Designing a minibinder against a DUF2017 family protein

A tryptophan on one of the target's helices offers a broad aromatic ring for a binder to lean against. The rest of this mostly helical site mixes leucines and methionines with arginines and other polar residues. Our target is a DUF2017 family protein from Actinomycetaceae, and our design is a minibinder of 64 residues.

Here is the target: MIGHFERAPGGYRASLDGDHSLLFQQLLREILLVLDDPGVSSPVLAAIDEETDRPAPHDPALGHLLPSMSLEPQEAERMRALTEDFLRAEKSSRLRRVRQEMSRARLAARPVWVDEDDVWDWLAALNDVRLALSGELGLEDQSDAERVERLAMEQEESRARENNVAAVYMMVTWWQGSLLGAMRAGVPTN

And here is the starting binder: MDFERFRGIDVEEFLIDVLEVQNRGFLPGEISEPLIRHVAEKFDIEYDDDFVFYFQQAFRLLIQ

Here is the predicted structure of the unmutated complex.
């Protein structure tokens, strides 16, 4: 059983039974392994600019000729080289925190807790799970949203894995929507 | 441009609205003209270049 998120003092909570908790923890682990693939640079390595298409750190002549522009262009090049590494690090960090909370809640036999200060990280993490599952399903555009609903409802043995992935995608989508609903219930309107 | 507030709308309230729309018919992480137009229509926001730029920057800061 997965309960919808409810607003509580200082955050949000949702009931999550042991089977769904273990499913989510395993799914998060698999996504974290993909993000930690050996082909992805660490934030430290990206910060030292060792990628082959980044000439700025080893072009001292340009830095000397245009000091103020060189600082800004070098900062811009470093930011571009860090874009993927930054996103990977951000996704890994928030997915790890979500997985840790699910484990803590399951071991304590209590609802999952989302601190008010962490709610946007949770929304983004649930979106990351949906992104990973959408990639697994080969979803390309808006018209595929109806197709995933059909896949989730199908009971064909030859497509059992695809149907299960689609069902999990729909479940996470609903669960994220419940968190958004809980957040909106507490927002004053002016 | 004030990212915390655009045309009287708080950025977090705005992104809750965006995610609710995206959740009901768009793919996660999608930043497309149809999504932006749909959000503008649903919340009676004028669709112009300033809104498109704000949408993209706000989404990248908090969701992406």
């Amino acid at each position: 059983m997965i309960g919808h998120f409810e607003r509580a003092p200082g955050g949000y909570r949702a009931s999550l039974d042991g089977d769904h908790s273990l499913l989510f923890q395993q799914l998060l682990r698999e996504i974290l392994l993909v993000l930690d693939d050996p082909g992805v640079s660490s934030p430290v390595l990206a910060a030292i600019d060792e990628e082959t298409d980044r000439p700025a750190p080893h072009d001292p002549a340009l830095g000397h000729l245009l000091p103020s522009m060189s600082l800004e262009p070098q900062e811009a090049e470093r930011m571009r080289a860090l874009t993927e590494d930054f996103l990977r690090a951000e996704k890994s960090s928030r997915l790890r925190r979500v997985r840790q909370e699910m484990s803590r809640a399951r071991l304590a036999a209590r609802p999952v807790w989302v601190d008010e200060d962490d709610v946007w990280d949770w929304l983004a993490a649930l979106n990351d799970v949906r992104l990973a599952l959408s990639g697994e399903l080969g979803l390309e555009d808006q018209s595929d949203a109806e197709r995933v609903e059909r896949l989730a409802m199908e009971q064909e043995e030859s497509r059992a894995r695809e149907n299960n992935v689609a069902a999990v995608y729909m479940m996470v989508t609903w669960w994220q929507g419940s968190l958004l609903g809980a957040m909106r219930a507490g927002v004053p309107t002016n | 441009m004030d990212f915390e507030r655009f045309r009287g709308i708080d950025v977090e309230e705005f992104l809750i609205d965006v995610l609710e729309v995206q959740n009901r018919g768009f793919l996660p992480g999608e930043i497309s003209e149809p999504l932006i137009r749909h959000v503008a229509e649903k919340f009676d926001i004028e669709y112009d270049d300033d809104f498109v730029f704000y949408f993209q920057q706000a989404f990248r800061l908090l969701i992406q």

All structures and binding effects here are predicted by computation, and none is measured.

At the start, the binder's first helix lies across that tryptophan, Trp120, and target Leu180 and Arg184. The following loop reaches target Arg130, Leu131 and Tyr169, and the third helix returns to Trp120. A script picks mutations in the binder, and each variant is built from and compared with the running best, initially this starting design.

We begin with Glu12→Asp/Leu27→Ile/Asp44→Gly. Glu12 rests on target Trp120, Leu27 lies along target Leu139, Glu140 and Asp141, and Asp44 has no lasting partner. Predicted binding is reduced. Asp12 and Ile27 keep the same neighbors and Gly44 stays off the target, so the contacts do not explain the loss.

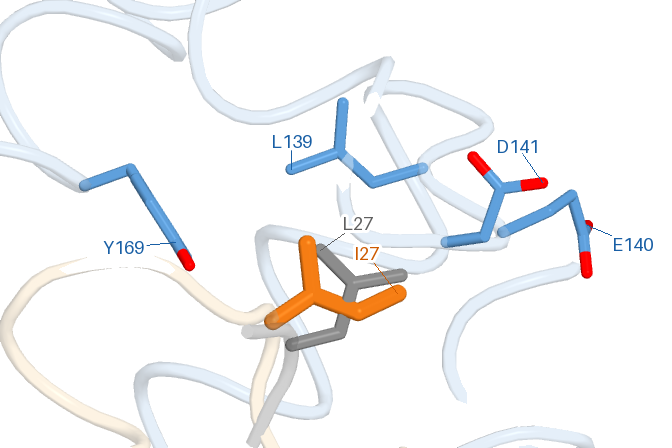
Leu27→Ile near Leu139, Glu140 and Asp141, with the old side chain gray, the new one orange and target residues blue. Each close-up shows one of several predicted models, with close polar atoms joined by dashes; some don't hold up in repeat predictions, and the text doesn't count them.

Next comes Glu12→Asn/Ile16→Lys. Both original residues touch target Trp120, and Ile16 also meets target Leu180 and Met183. The pair is computed to be strongly unfavorable. Lys16 trades Leu180 for target Arg184, while binder Ile63 leaves Trp120 for target Leu87. A positive charge probably sits poorly between hydrophobic groups and an arginine, although Asn12, still on the ring, may contribute.

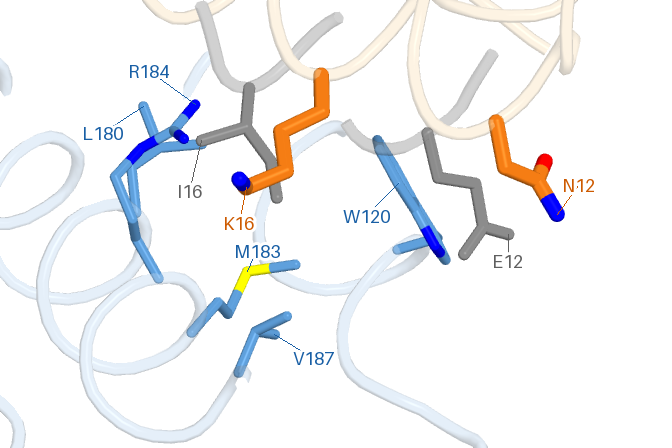
Glu12→Asn/Ile16→Lys beside target Trp120, Met183 and Arg184.

Glu12→Gln/Gly29→Pro changes that same glutamate and a loop glycine that grazes target Asn127 and Leu131. Here predicted binding is greatly reduced. Gln12 stays on Trp120, and Pro29 presses against target Asn127, Arg130 and Leu131, but the binder shifts and its Leu27 loses target Leu139 and Glu140. Proline may force a less suitable loop shape despite its added contacts.

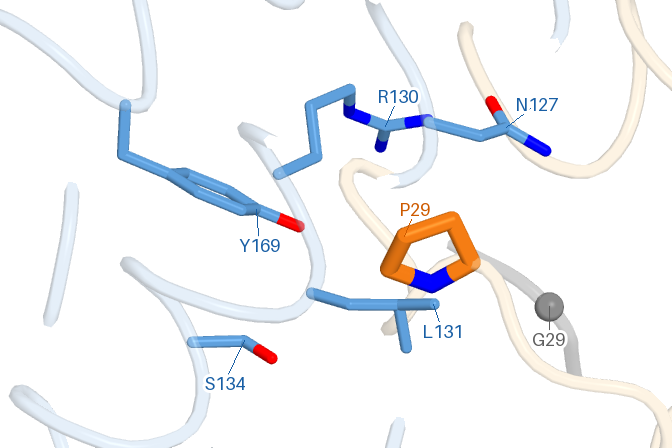
Gly29→Pro beside target Asn127, Arg130 and Leu131.

Now consider Glu20→Asp/Leu27→Tyr. Glu20 lies against target Leu180 and forms a salt bridge with target Arg184, while Leu27 follows the target loop around Glu140. This variant is computed to be unfavorable. The binder moves, Asp20 keeps the bridge without Leu180, and Tyr27 only brushes target Gln142. Aspartate may be too short, tyrosine too bulky, or both.

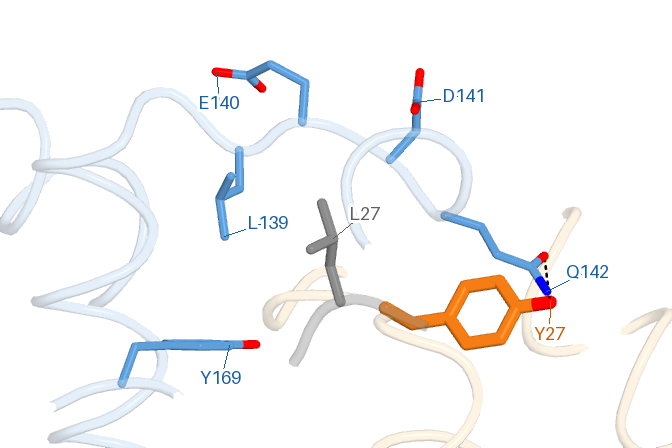
Leu27→Tyr beside target Leu139, Glu140, Asp141 and Gln142.

In Glu13→Met/Ile16→Asp, the original glutamate touches target Val187, and the isoleucine occupies the hydrophobic patch at target Trp120. Predicted binding is sharply reduced. The binder cannot be placed reliably, leaving no new contacts to read. Burying aspartate's charge in that patch is a plausible cost, though Met13 is not tested separately.

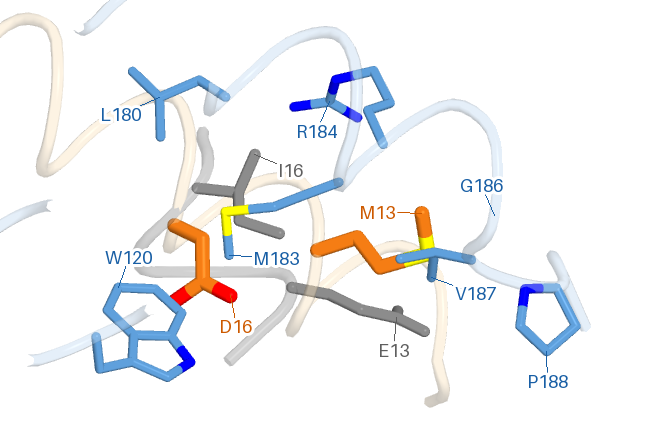
Glu13→Met/Ile16→Asp laid onto the earlier pose, near target Trp120, Met183 and Val187.

With Glu12→Asp/Glu20→Pro, we replace one glutamate on target Trp120 and another on target Leu180 and Arg184. The combination is computed to be very unfavorable. Again no dependable bound arrangement emerges. Proline lacks the backbone hydrogen that a helix needs for bonding, so it may disrupt the binder's first helix.

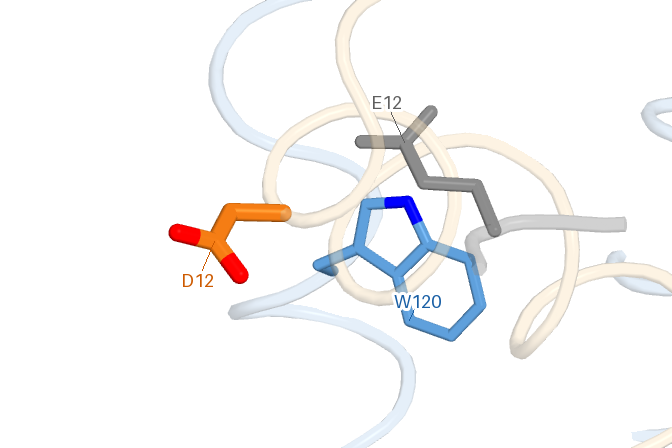
Glu12→Asp laid onto the earlier pose, beside target Trp120.

Take Asp17→Glu/Pro28→Val. Asp17 pairs with target Arg184, and Pro28 sits against target Arg130, Leu131 and Tyr169. Predicted binding is improved, and this becomes the running best. Glu17 retains the salt bridge, and Val28 meets Arg130 and Leu131. Binder Phe26 gains a backbone hydrogen bond to Tyr169, and binder Leu19 takes over from Leu15 on target Trp120. A longer acid and a less constrained loop could each help the binder settle.

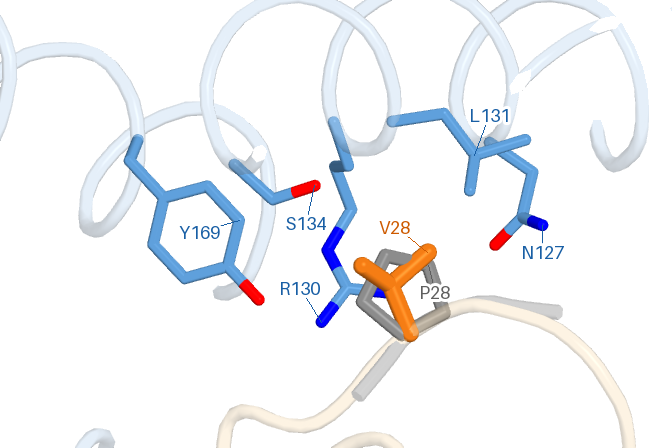
Pro28→Val beside target Arg130, Leu131 and Tyr169.

On that background we have Leu15→Gln/Ile16→Lys/Phe26→Thr. Leu15 now just skims target Trp120, Ile16 contacts target Trp120, Met183 and Arg184, and Phe26 covers target Glu149, Met170 and Thr173. Together they are computed to be highly unfavorable. The binder's placement becomes uncertain, perhaps because polar side chains replace so much of its hydrophobic face.

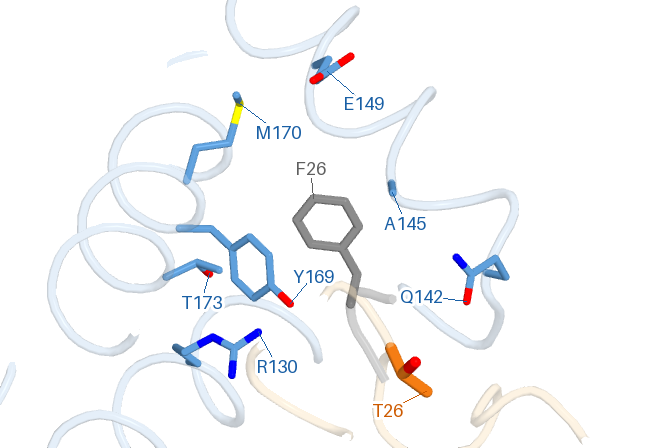
Phe26→Thr beside target Glu149, Tyr169, Met170 and Thr173.

Let us turn to Gly25→Lys/Phe26→Leu/Ile63→Met. Gly25 lightly touches target Gln142 and Ala145, Phe26 covers the patch at target Met170, and Ile63 lies against target Trp120, Leu123, Ala124 and Asn127. The set is computed to be favorable, and all three mutations join the running best. The backbone of Lys25 bonds to Gln142, Leu26 keeps its predecessor's partners except target Thr173, and Met63 keeps those of isoleucine. Binder Glu13 also regains target Val187. The new hydrogen bond may help, but no single mutation can take the credit.

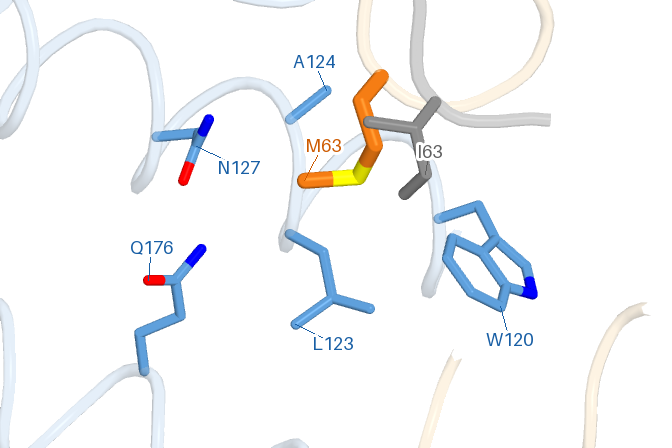
Ile63→Met beside target Trp120, Leu123, Ala124 and Asn127.

Next is Leu27→Ser/Val28→Thr/Leu62→Val. Leu27 touches target Asp141 and bonds through its backbone to target Arg130. Val28 meets target Arg130, Leu131 and Tyr169, and binder Leu62 rests on target Trp120. We see a large reduction in predicted binding. Ser27 keeps only the backbone bond, Thr28 touches Leu131 and hydrogen bonds to target Asn127, and Val62 stays on the ring. The added polar contact apparently cannot repay the lost packing.

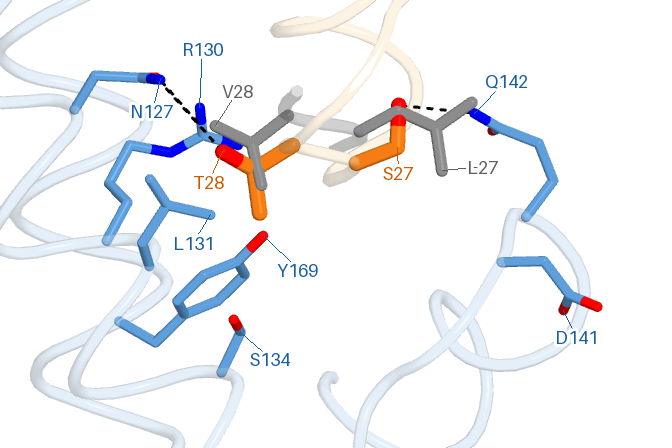
Leu27→Ser/Val28→Thr beside target Asn127, Arg130, Leu131 and Asp141.

Leu27→Ile/Phe53→Ala/Phe59→Tyr alters the leucine on target Asp141, along with Phe53, which has no stable target contact, and Phe59, which grazes target Asn127. Predicted binding is essentially unchanged, so the running best stays. Ile27 keeps the backbone bond and now touches target Gln142, while Tyr59 hydrogen bonds to Asn127. Binder Glu13 and Lys25 lose their contacts, so gains and losses may cancel.

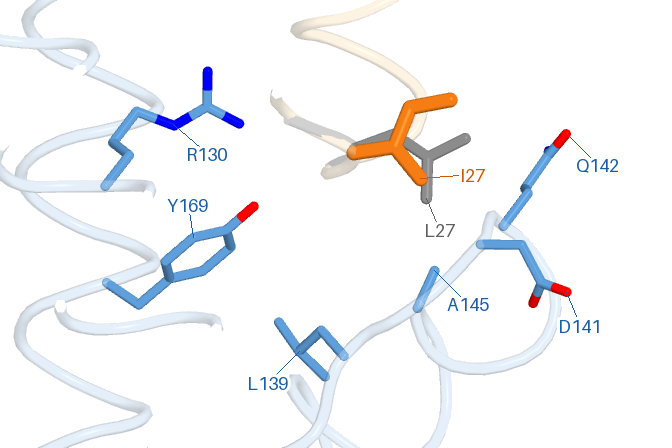
Leu27→Ile beside target Arg130, Asp141 and Gln142.

What about Glu17→Gln/Glu20→Met/Phe53→Trp? Both glutamates form salt bridges with target Arg184, Glu20 also touches target Leu180, and Phe53 is unengaged. The variant is computed to be about neutral and is not kept. Both bridges disappear, but Met20 lies along target Leu180, Gly181 and Arg184. Trp53 reaches target Ala56 and Pro57, and binder Asp50 bonds to target His58. These contacts may compensate for the missing charge pairs.

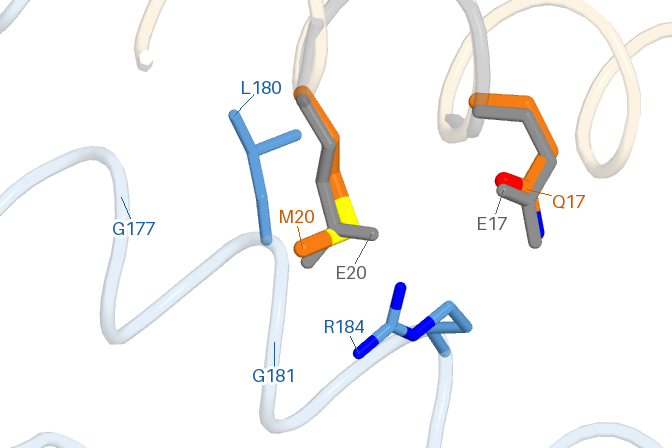
Glu17→Gln/Glu20→Met beside target Leu180, Gly181 and Arg184.

In Glu12→Asn/Glu20→Asp/Leu26→Arg, Glu12 starts out touching and hydrogen bonding to target Trp120, Glu20 spans target Leu180 and Arg184, and Leu26 meets target Glu149 and Met170. The result is reduced predicted binding. Asn12 lets go of the target, and Asp20 holds Arg184 but loses Leu180. Arg26 touches target Ala145 and Met170 without pairing with Glu149. Shorter reach along the first helix is one likely cost.

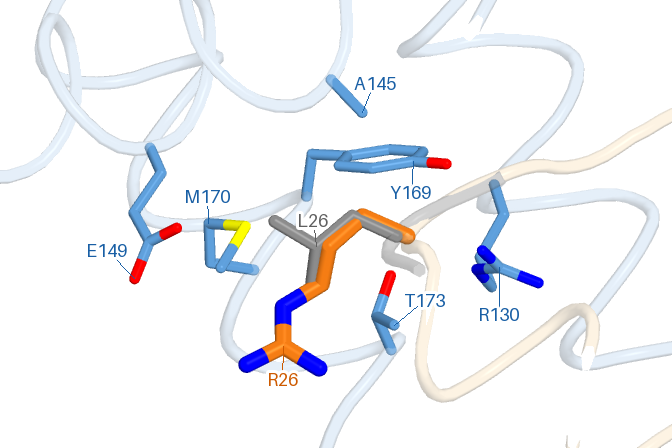
Leu26→Arg beside target Ala145, Glu149 and Met170.

Val28→Thr/Phe59→Arg changes the valine against target Arg130, Leu131 and Tyr169, and the phenylalanine at the edge of target Asn127. This pair is computed to be strongly unfavorable. No trustworthy pose results. Threonine puts a hydroxyl where valine has a methyl, and Arg59 might be repelled by Arg130, so either could be responsible.

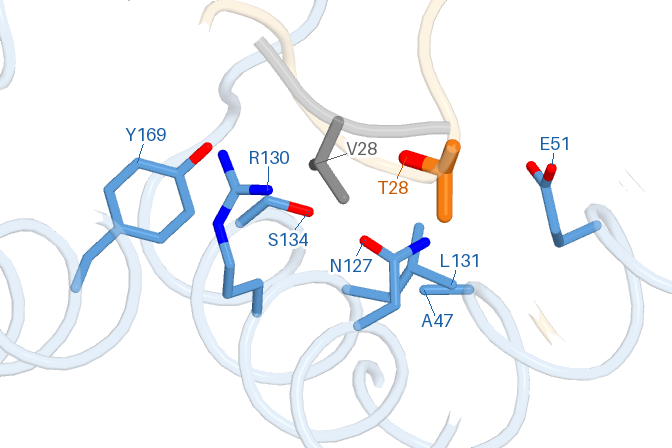
Val28→Thr laid onto the earlier pose, near target Arg130, Leu131 and Tyr169.

We move to Arg5→His/Lys25→Ser/Phe53→His. Of these, only Lys25 has a steady partner, target Gln142, reached through its backbone. Predicted binding is about the same, and the running best stands. Ser25 makes the same bond and neither histidine engages the target, suggesting that lysine's charge is dispensable here.

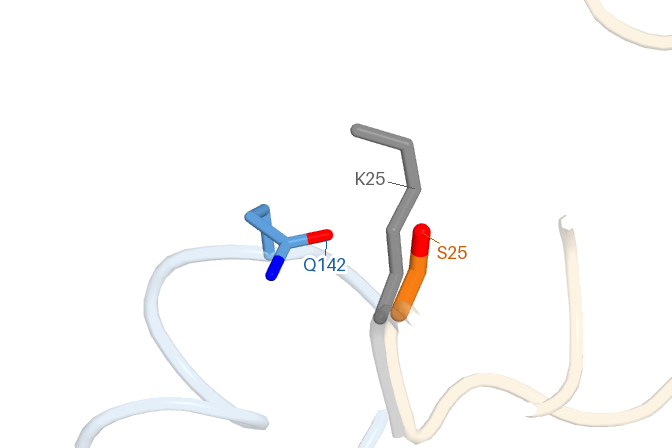
Lys25→Ser beside target Gln142.

Now take Leu27→Tyr/Glu30→Gly/Arg60→Lys. Leu27 holds target Arg130 and Asp141, while the other two have no regular target contact. Binding is predicted to be much reduced. The binder shifts, leaving Tyr27 and Gly30 in faint contact with target Gln142 and Leu131, respectively. Binder Leu26 loses target Glu149 and Tyr169. Both variants with Tyr27 move the binder, which suggests that the ring fits poorly.

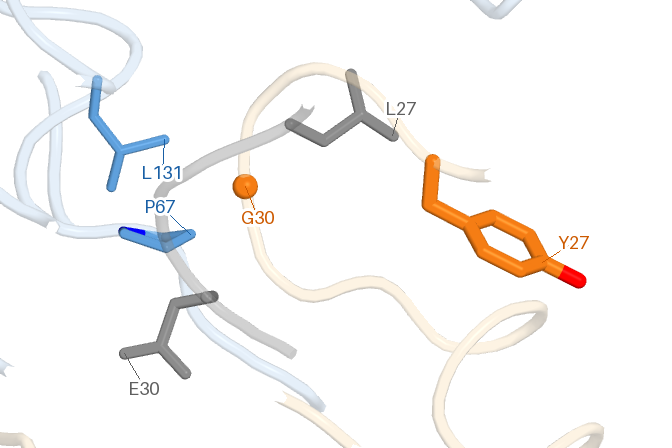
Leu27→Tyr/Glu30→Gly near target Pro67 and Leu131, with the old binder laid onto the new pose.

Phe53→Ala/Gln57→Ala trims two residues of the binder's third helix, neither in steady contact with the target. The change is computed to be roughly neutral and is not carried forward. The alanines also stay clear, and binder Leu26 adds target Ala145. The original side chains seem to contribute little to the interface.

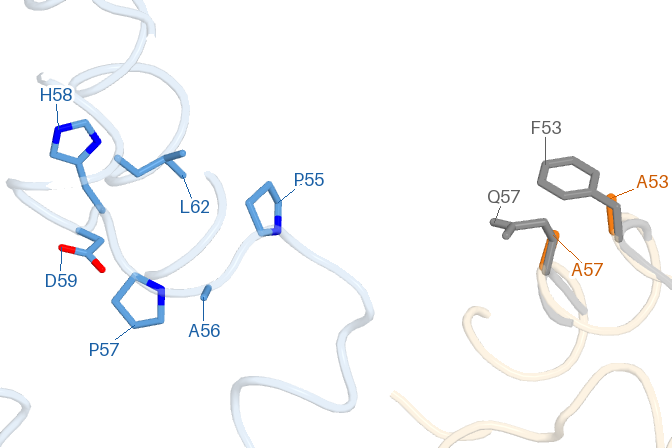
Phe53→Ala/Gln57→Ala near target Ala56, Pro57 and His58.

Consider Glu17→Asp/Glu30→Gln. Glu17 both lies against target Arg184 and pairs with its charge, while Glu30 has no lasting partner. Predicted binding is greatly reduced. Asp17 keeps the bridge without the packing, and Gln30 brushes target Glu51. Lost packing on Arg184 may matter, since Met20 supplies some in the Gln17 variant, but these small contact changes do not fully explain so large a drop.

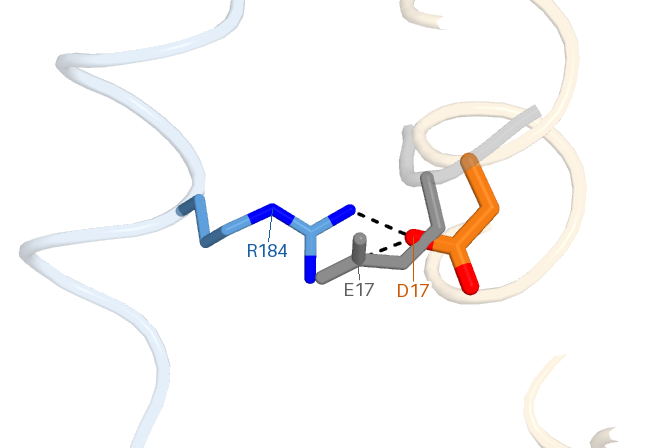
Glu17→Asp beside target Arg184.

The best design overall carries Asp17→Glu/Gly25→Lys/Phe26→Leu/Pro28→Val/Ile63→Met. Its predicted binding is greatly improved over the start, and its interface is modelled with confidence.

Here is its sequence: MDFERFRGIDVEEFLIEVLEVQNRKLLVGEISEPLIRHVAEKFDIEYDDDFVFYFQQAFRLLMQ

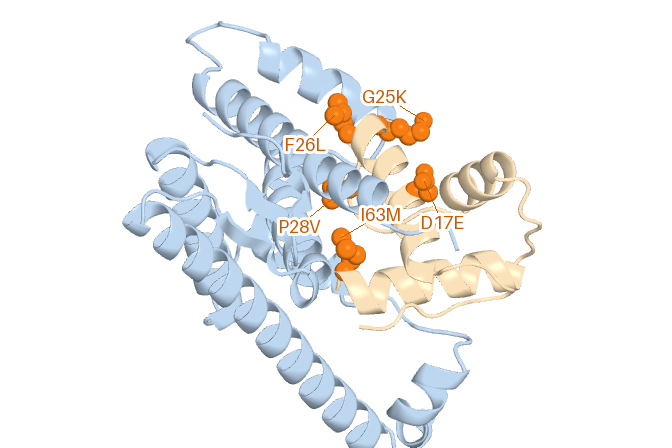
The final complex, with the target pale blue, the binder pale orange and side chains that differ from the start as orange spheres.

So what does this target want? The predictions favor hydrophobic cover for target Trp120, supplied by binder Ile16, Leu19, Leu62 and Met63, with Glu12 hydrogen bonding to the ring. Near target Leu180 and Arg184 they favor long side chains at binder positions 17 and 20. Glutamates serve well, though glutamine and methionine are tolerated together alongside Trp53.

In the binder's loop, the predictions favor medium-sized nonpolar residues: Leu26 against target Met170, leucine at 27, and Val28 against target Arg130 and Leu131. Backbone hydrogen bonds from binder positions 25, 26 and 27 reach target Gln142, Tyr169 and Arg130, while those from 63 and 64 reach target Arg94. Position 25 accepts lysine or serine, and position 53 accepts small or aromatic residues.

Because the mutations always come in groups, the warnings are inferences. The predictions argue against charge at binder position 16, replacing Glu12, aspartate at 17 or 20, proline at 20 or 29, tyrosine or serine at 27, and threonine at 28.